The target is a thioester reductase (TE) domain-containing protein from Actinomycetota, possibly just one domain of it. Its site is a group of helices beside a stretch of strand, with hydrophobic side chains bordered by charged ones.

Target sequence: MIAEALAGKRVAVTGATGFLGTALVERLLRSVPDCELVLLVRPGRRASAADRARREIFRNDCFDRLRSEVGDRFDAEVERRVRVVAGDVAVDGLGLGDEDRPLFASADVVVHSGGRELRLARRHRSRGQSPRSGAGGRPAS

Starting binder, a 94-residue minibinder: MFEALVNFARHLIETGDEVAAAIMAAILDDLEERARSSLERRMMRVARRAVEQPTPEGFRRLYRVLSAALEAERSGDYEALEREIERVERELRQ

The two are predicted to dock like this:
Amino acid sequence: MIAEALAGKRVAVTGATGFLGTALVERLLRSVPDCELVLLVRPGRRASAADRARREIFRNDCFDRLRSEVGDRFDAEVERRVRVVAGDVAVDGLGLGDEDRPLFASADVVVHSGGRELRLARRHRSRGQSPRSGAGGRPAS
Amino acid sequence: MFEALVNFARHLIETGDEVAAAIMAAILDDLEERARSSLERRMMRVARRAVEQPTPEGFRRLYRVLSAALEAERSGDYEALEREIERVERELRQ
């Protein structure tokens, strides 16, 4: 079910350090081997977003199964499939830097997780048309 | 947690979004595995089985179980939750 729905997709997750977000990340890595993950993680005062992800997501006990299945390749597999971006859901534009914003916006699916929230957003294309529709044919927004 | 899950189930009823259903099923499967009590495990299992039927009936069953769980959490009274779990289990057996 999940593998068919998300095969080859890029999935962004906010709240990935939370209970539901961490579980979802583990399940996507284990069950959807050809998906890519973009994790929005708020940096700490003394820890980068990447450091927090390592300590608070990938050291979680729910990864014990996946670590057992892939063995020594776990860190390399995470490095290959996961991109951590520094941001904050409480900030306009999610607090993303200029280099990370296009990456996050390219996700096919965004799962917002954390606290009392769980919601899914699908990437949609801008309704404005590309220049290919001809000179002077620009649709209204 | 249950507020978030109930709201997501309502979204499933309104949209029928199969990608959202797949994500919900995966979350519930992991919650079932990590459950601390037999009641919690049974509840997560029946919710997962309901959403694995990605139909209006399956989504309504999911919503009923999760709503009963939220109410039980707020009230401390788990008898209604147990009855709803049993009801949905019977419905899933046909």

The binder's first helix lies against target residues R116 to L120. Its second runs from target R122 across the hydrophobic L6, L24 and L20 to F19, passing target E26, R27 and R30. Structures and outcomes alike come from a prediction model, and none is measured. Each step mutates the incumbent, the best design so far, and is compared with it.

The first step pairs D30Y with R34W in the binder's second helix. D30 forms salt bridges with target R27 and R30 but sits close to the like-charged target E26, while R34 rests on target F19. The pair ranks better and becomes the incumbent. Y30 now lies against target F19, A23 and C62, and W34 against target C62. Added nonpolar contact and relief of the acid-acid repulsion could both help, though the two mutations cannot be separated here.

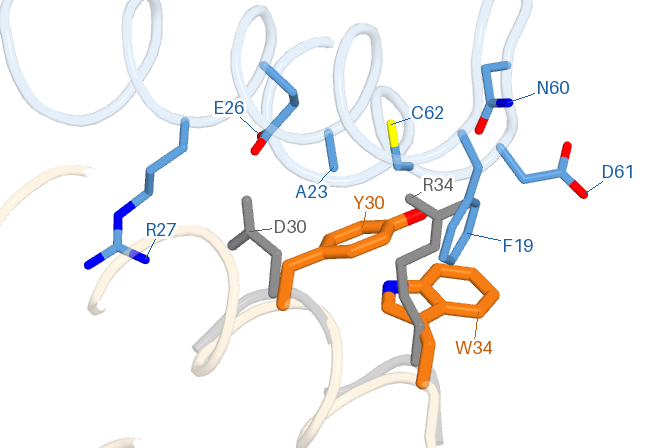
D30Y and R34W near target F19, A23, E26, R27 and C62, with old side chains gray, new ones orange and target residues blue. Each close-up shows one of several predicted models, with close polar atoms joined by dashes; only those that persist from model to model count as bonds in the text.

Next is A4G in the first helix, where the alanine sits against target R116 and E117. The modelled interaction gets much weaker. Glycine only grazes target R116 and L118, and binder I23 loses target L6. The methyl probably fills a small space, and glycine may also loosen the helix.

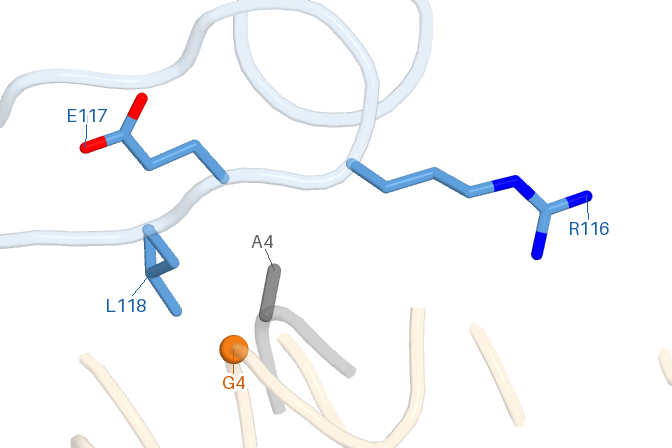
A4G beside target R116, E117 and L118.

D29M replaces a second-helix aspartate that forms a salt bridge with target R27. The variant ranks about the same, so the incumbent stays. Methionine lies against target I2 and R27, and nearby packing is both gained and lost. Nonpolar contact seems roughly to pay for the missing charge pair.

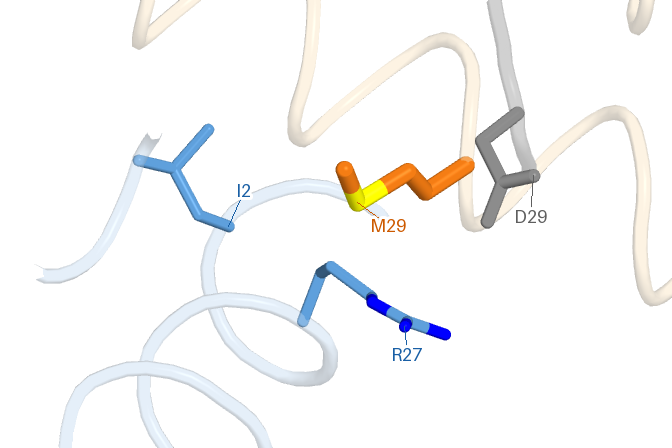
D29M with target I2 and R27.

F8I changes a first-helix ring that covers target L118, R119 and L120. The result is a poorer predicted binder. Isoleucine keeps both leucines but misses target R119, and the pose shifts. A shorter, branched side chain apparently cannot span this stretch of strand as the flat ring does.

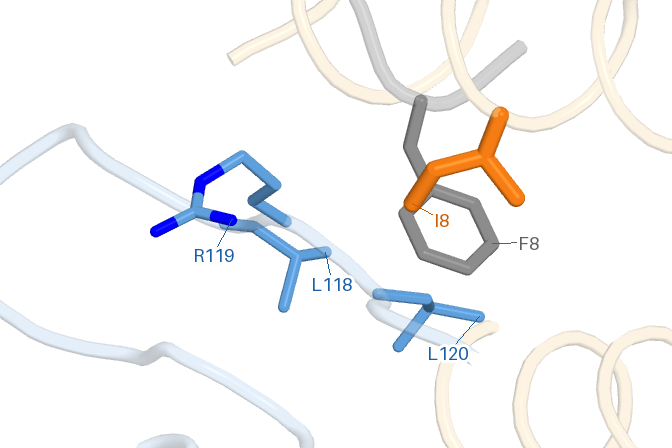
F8I against target L118, R119 and L120.

A4H puts a ring in place of the methyl that touches target R116 and E117. It scores far below the incumbent, and the model cannot place the binder with confidence. With no reliable contacts to read, crowding is only a guess, but together with the glycine result it suggests a closely fitted position.

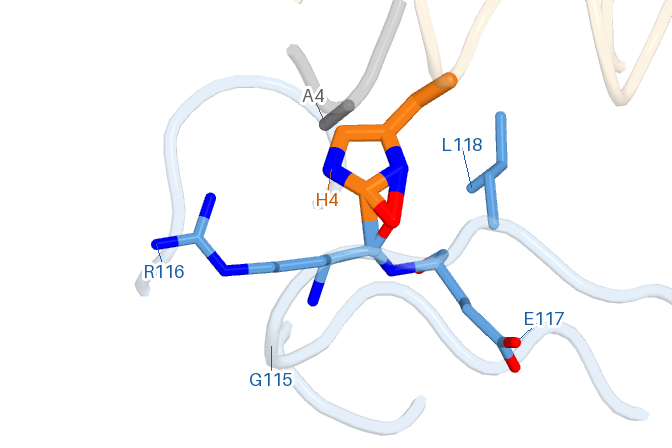
A4H beside target G115, R116, E117 and L118.

Y30R and W34R then exchange both aromatics for arginine. Y30 has been touching target F19, A23 and C62, and W34 target C62. This design is more likely to bind, by the model, and takes over as incumbent. Binder R30 lies along target A23, E26 and C62, forming a salt bridge with E26 and a hydrogen bond to the C62 backbone, although it is also near the target's own R30. Binder R34 pairs with target D61 and touches C62. The two target acids plausibly suit positive partners better than rings. Because position 34 is back to its original residue, the gain over the starting design belongs to D30R alone.

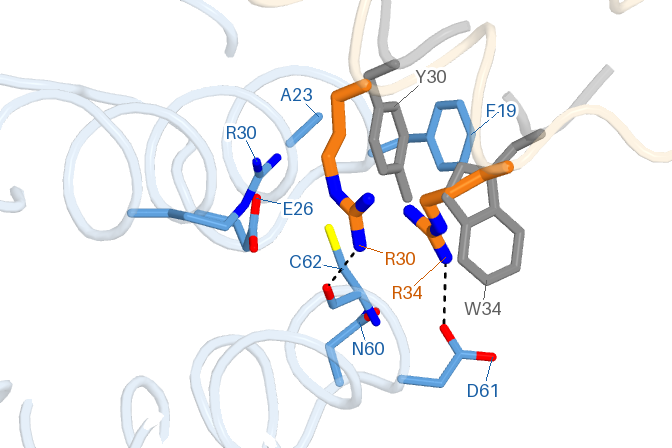
Y30R and W34R among target F19, A23, E26, R30, D61 and C62.

R10E reverses a first-helix charge that has no lasting contact with the target. The ranking is essentially unchanged, and the mutation is not kept. The glutamate finds no partner either, as expected for a position outside the interface.

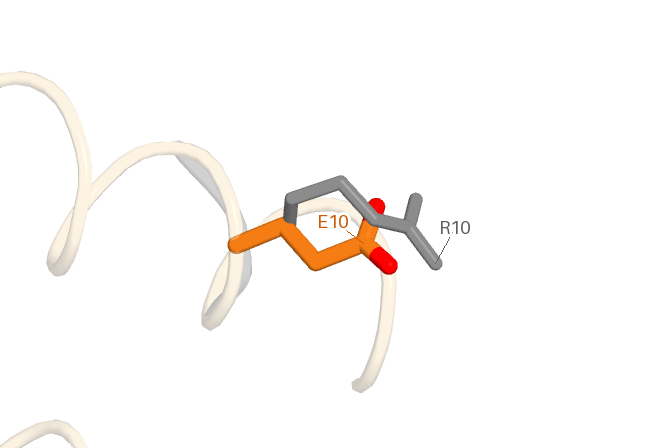
R10E, with no target residue close enough to draw.

A69G and R87E come together, in the binder's fourth and fifth helices, where neither residue steadily touches the target. The variant scores level with the incumbent, which remains in place. Both new residues also stay clear of the target, which probably explains the indifference.

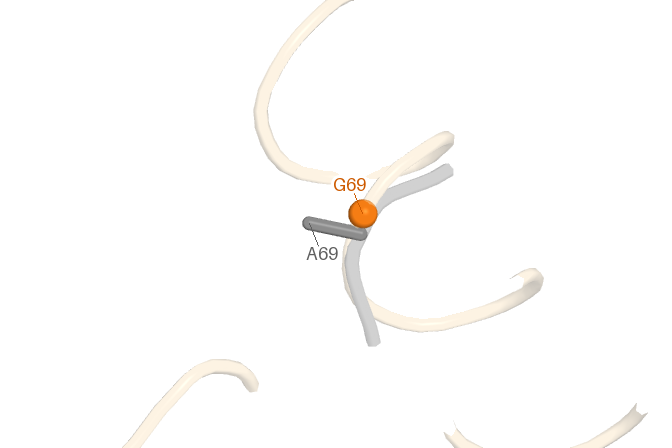
A69G, with no target residue within drawing range.

The next step combines I27L and R34Q in the second helix. I27 sits on target L24 and L118, and R34 holds the salt bridge to target D61 while touching C62. The pair ranks far worse. L27 contacts target L20, A23 and L24 but no longer L118, and Q34 moves to target F19, leaving D61 and C62. The cost could lie in the altered hydrophobic fit, the lost charge pair, or both.

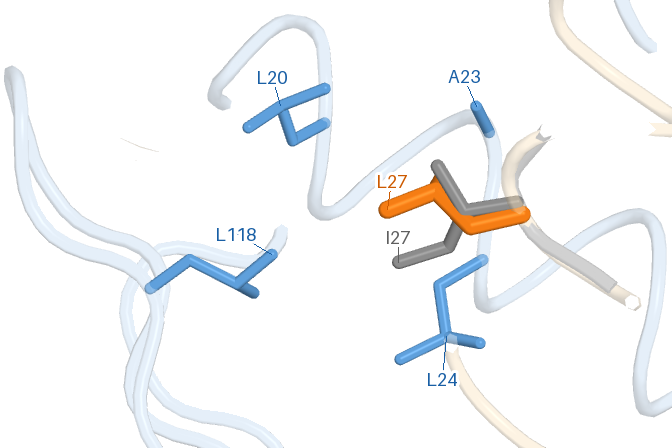
I27L among target L20, A23, L24 and L118.

D29M is now made on the incumbent carrying binder R30 and R34, where D29 both leans on target R27 and forms a salt bridge with it. The modelled interaction gets stronger, and M29 is carried forward. Methionine again reaches target I2 and R27, while binder A22 and I23 gain target L6 and I23 also gains target V111. The helix may be settling more fully onto the hydrophobic patch. Similar contacts brought no benefit beside Y30 and W34, so the effect depends on the neighbours, in a way the contacts do not fully explain.

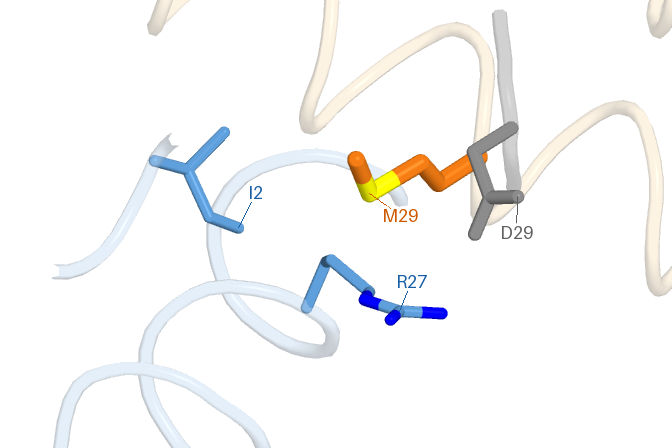
D29M next to target I2 and R27.

R30Q removes the charge from the binder arginine that touches target A23, pairs with target E26 and hydrogen-bonds to the backbone of target C62. It scores below the incumbent. Glutamine keeps target A23 and makes a hydrogen bond to E26, but loses C62. A shorter, neutral side chain seems to do only part of the arginine's job.

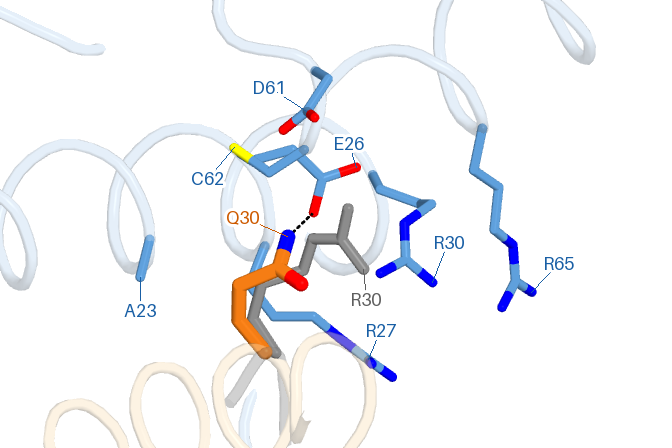
R30Q near target A23, E26, R30 and C62.

R30L puts a purely hydrophobic residue at the same spot, between target A23, E26 and C62. The variant is far less likely to bind, by the model, and has no dependable pose. Leucine can supply neither the salt bridge nor the hydrogen bond, which may be the reason. Tyrosine was accepted here alongside W34, but it is longer and has a polar tip.

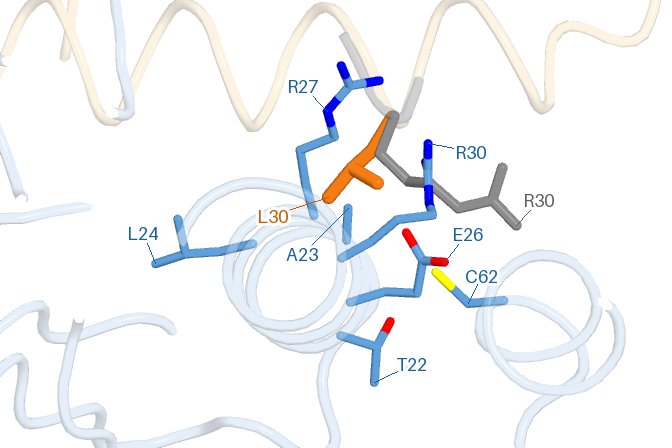
R30L laid onto the earlier design's pose, near target A23, E26, R27 and C62.

D17E and A20L alter the loop before the second helix and the beginning of that helix. D17 forms a salt bridge with target R122, and A20 sits against target L120. The pair is a much poorer predicted binder, with no placement the model trusts. Leucine may be too large for the alanine's space, or the longer acid may disturb the loop and its charge pair, and this step cannot distinguish the two.

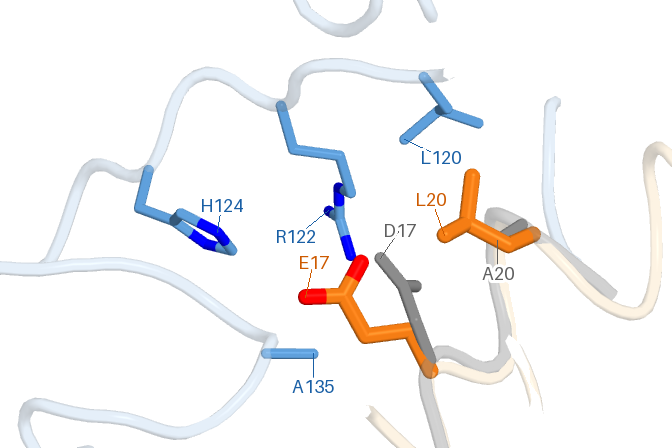
D17E and A20L laid onto the earlier design's pose, near target L120, R122 and H124.

R30E reverses the charge of the binder arginine that engages target A23, E26 and C62. It ranks far worse. The glutamate gains a salt bridge with target R30, but it presses against target E26 and loses C62, and binder R34 lets go of target D61. Repulsion from E26 is a likely cause, consistent with the starting aspartate ranking below arginine.

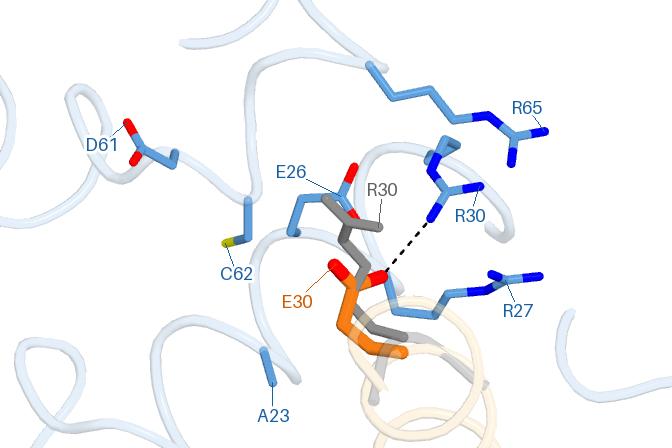
R30E among target A23, E26, R30, D61 and C62.

E33Q neutralizes a second-helix glutamate that sits near the like-charged target E26 and forms salt bridges with target R27, R30 and R65. The modelled interaction weakens sharply. Glutamine merely brushes target R65, and binder A22 and I23 both lose target L6. Since the two side chains are nearly the same size, charge is the probable explanation, with attraction to the arginine cluster outweighing repulsion from E26.

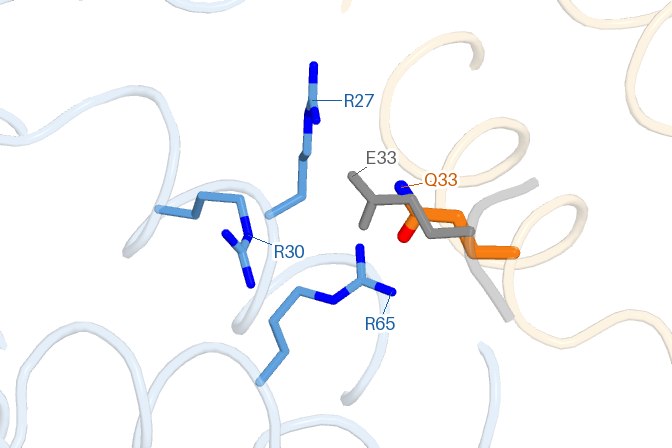
E33Q facing target R27, R30 and R65.

A4Q and M29Y change one residue in each contact helix. A4 touches target E117, and M29 lies on target I2 and R27. The variant scores far below the incumbent. Q4 contacts target L20 and E117 and hydrogen-bonds to the backbone of target S113 and G115. Y29 keeps target R27 but loses I2, and binder E33 loses its salt bridge to R27. Either mutation could be responsible, and the new hydrogen bonds do not make up the difference.

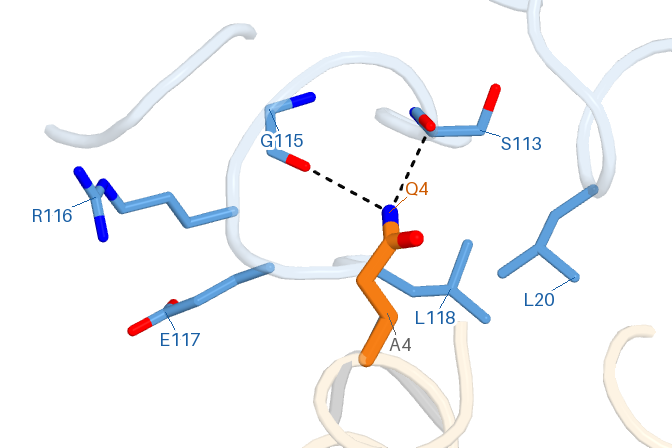
A4Q near target L20, S113, G115 and E117.

The best design overall is the incumbent from the second D29M step. It differs from the start only by D29M and D30R, ranks far better, and has a confidently predicted interface.

Final binder: MFEALVNFARHLIETGDEVAAAIMAAILMRLEERARSSLERRMMRVARRAVEQPTPEGFRRLYRVLSAALEAERSGDYEALEREIERVERELRQ

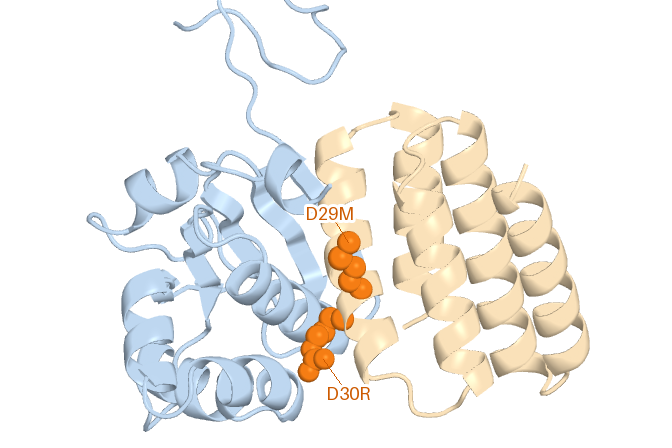
The final complex, with the target pale blue, the binder pale orange and side chains that differ from the start as orange spheres.

Against this target, the predictions favor a closely fitted hydrophobic centre with matched charges at its edge. On the binder's first helix, they favor alanine at 4 and an aromatic ring at 8 across target L118 to L120. On the second, I23 and I27 cover target L24 and the neighbouring leucines, and a flexible methionine at 29 reaches target I2, helping in the design with arginines at 30 and 34. Position 30 does best with a long, positive side chain that serves both target E26 and the C62 backbone, and position 33 with an acid facing target R27, R30 and R65. R34 opposite target D61, D17 opposite target R122, the small A20 and I27 look worth keeping, though they were changed only in pairs. The predictions argue against glycine or bulk at 4, isoleucine at 8, an acid, leucine or glutamine at 30, and removing the charge at 33. The mutations tried away from the interface, at 10, 69 and 87, offer no predicted gain.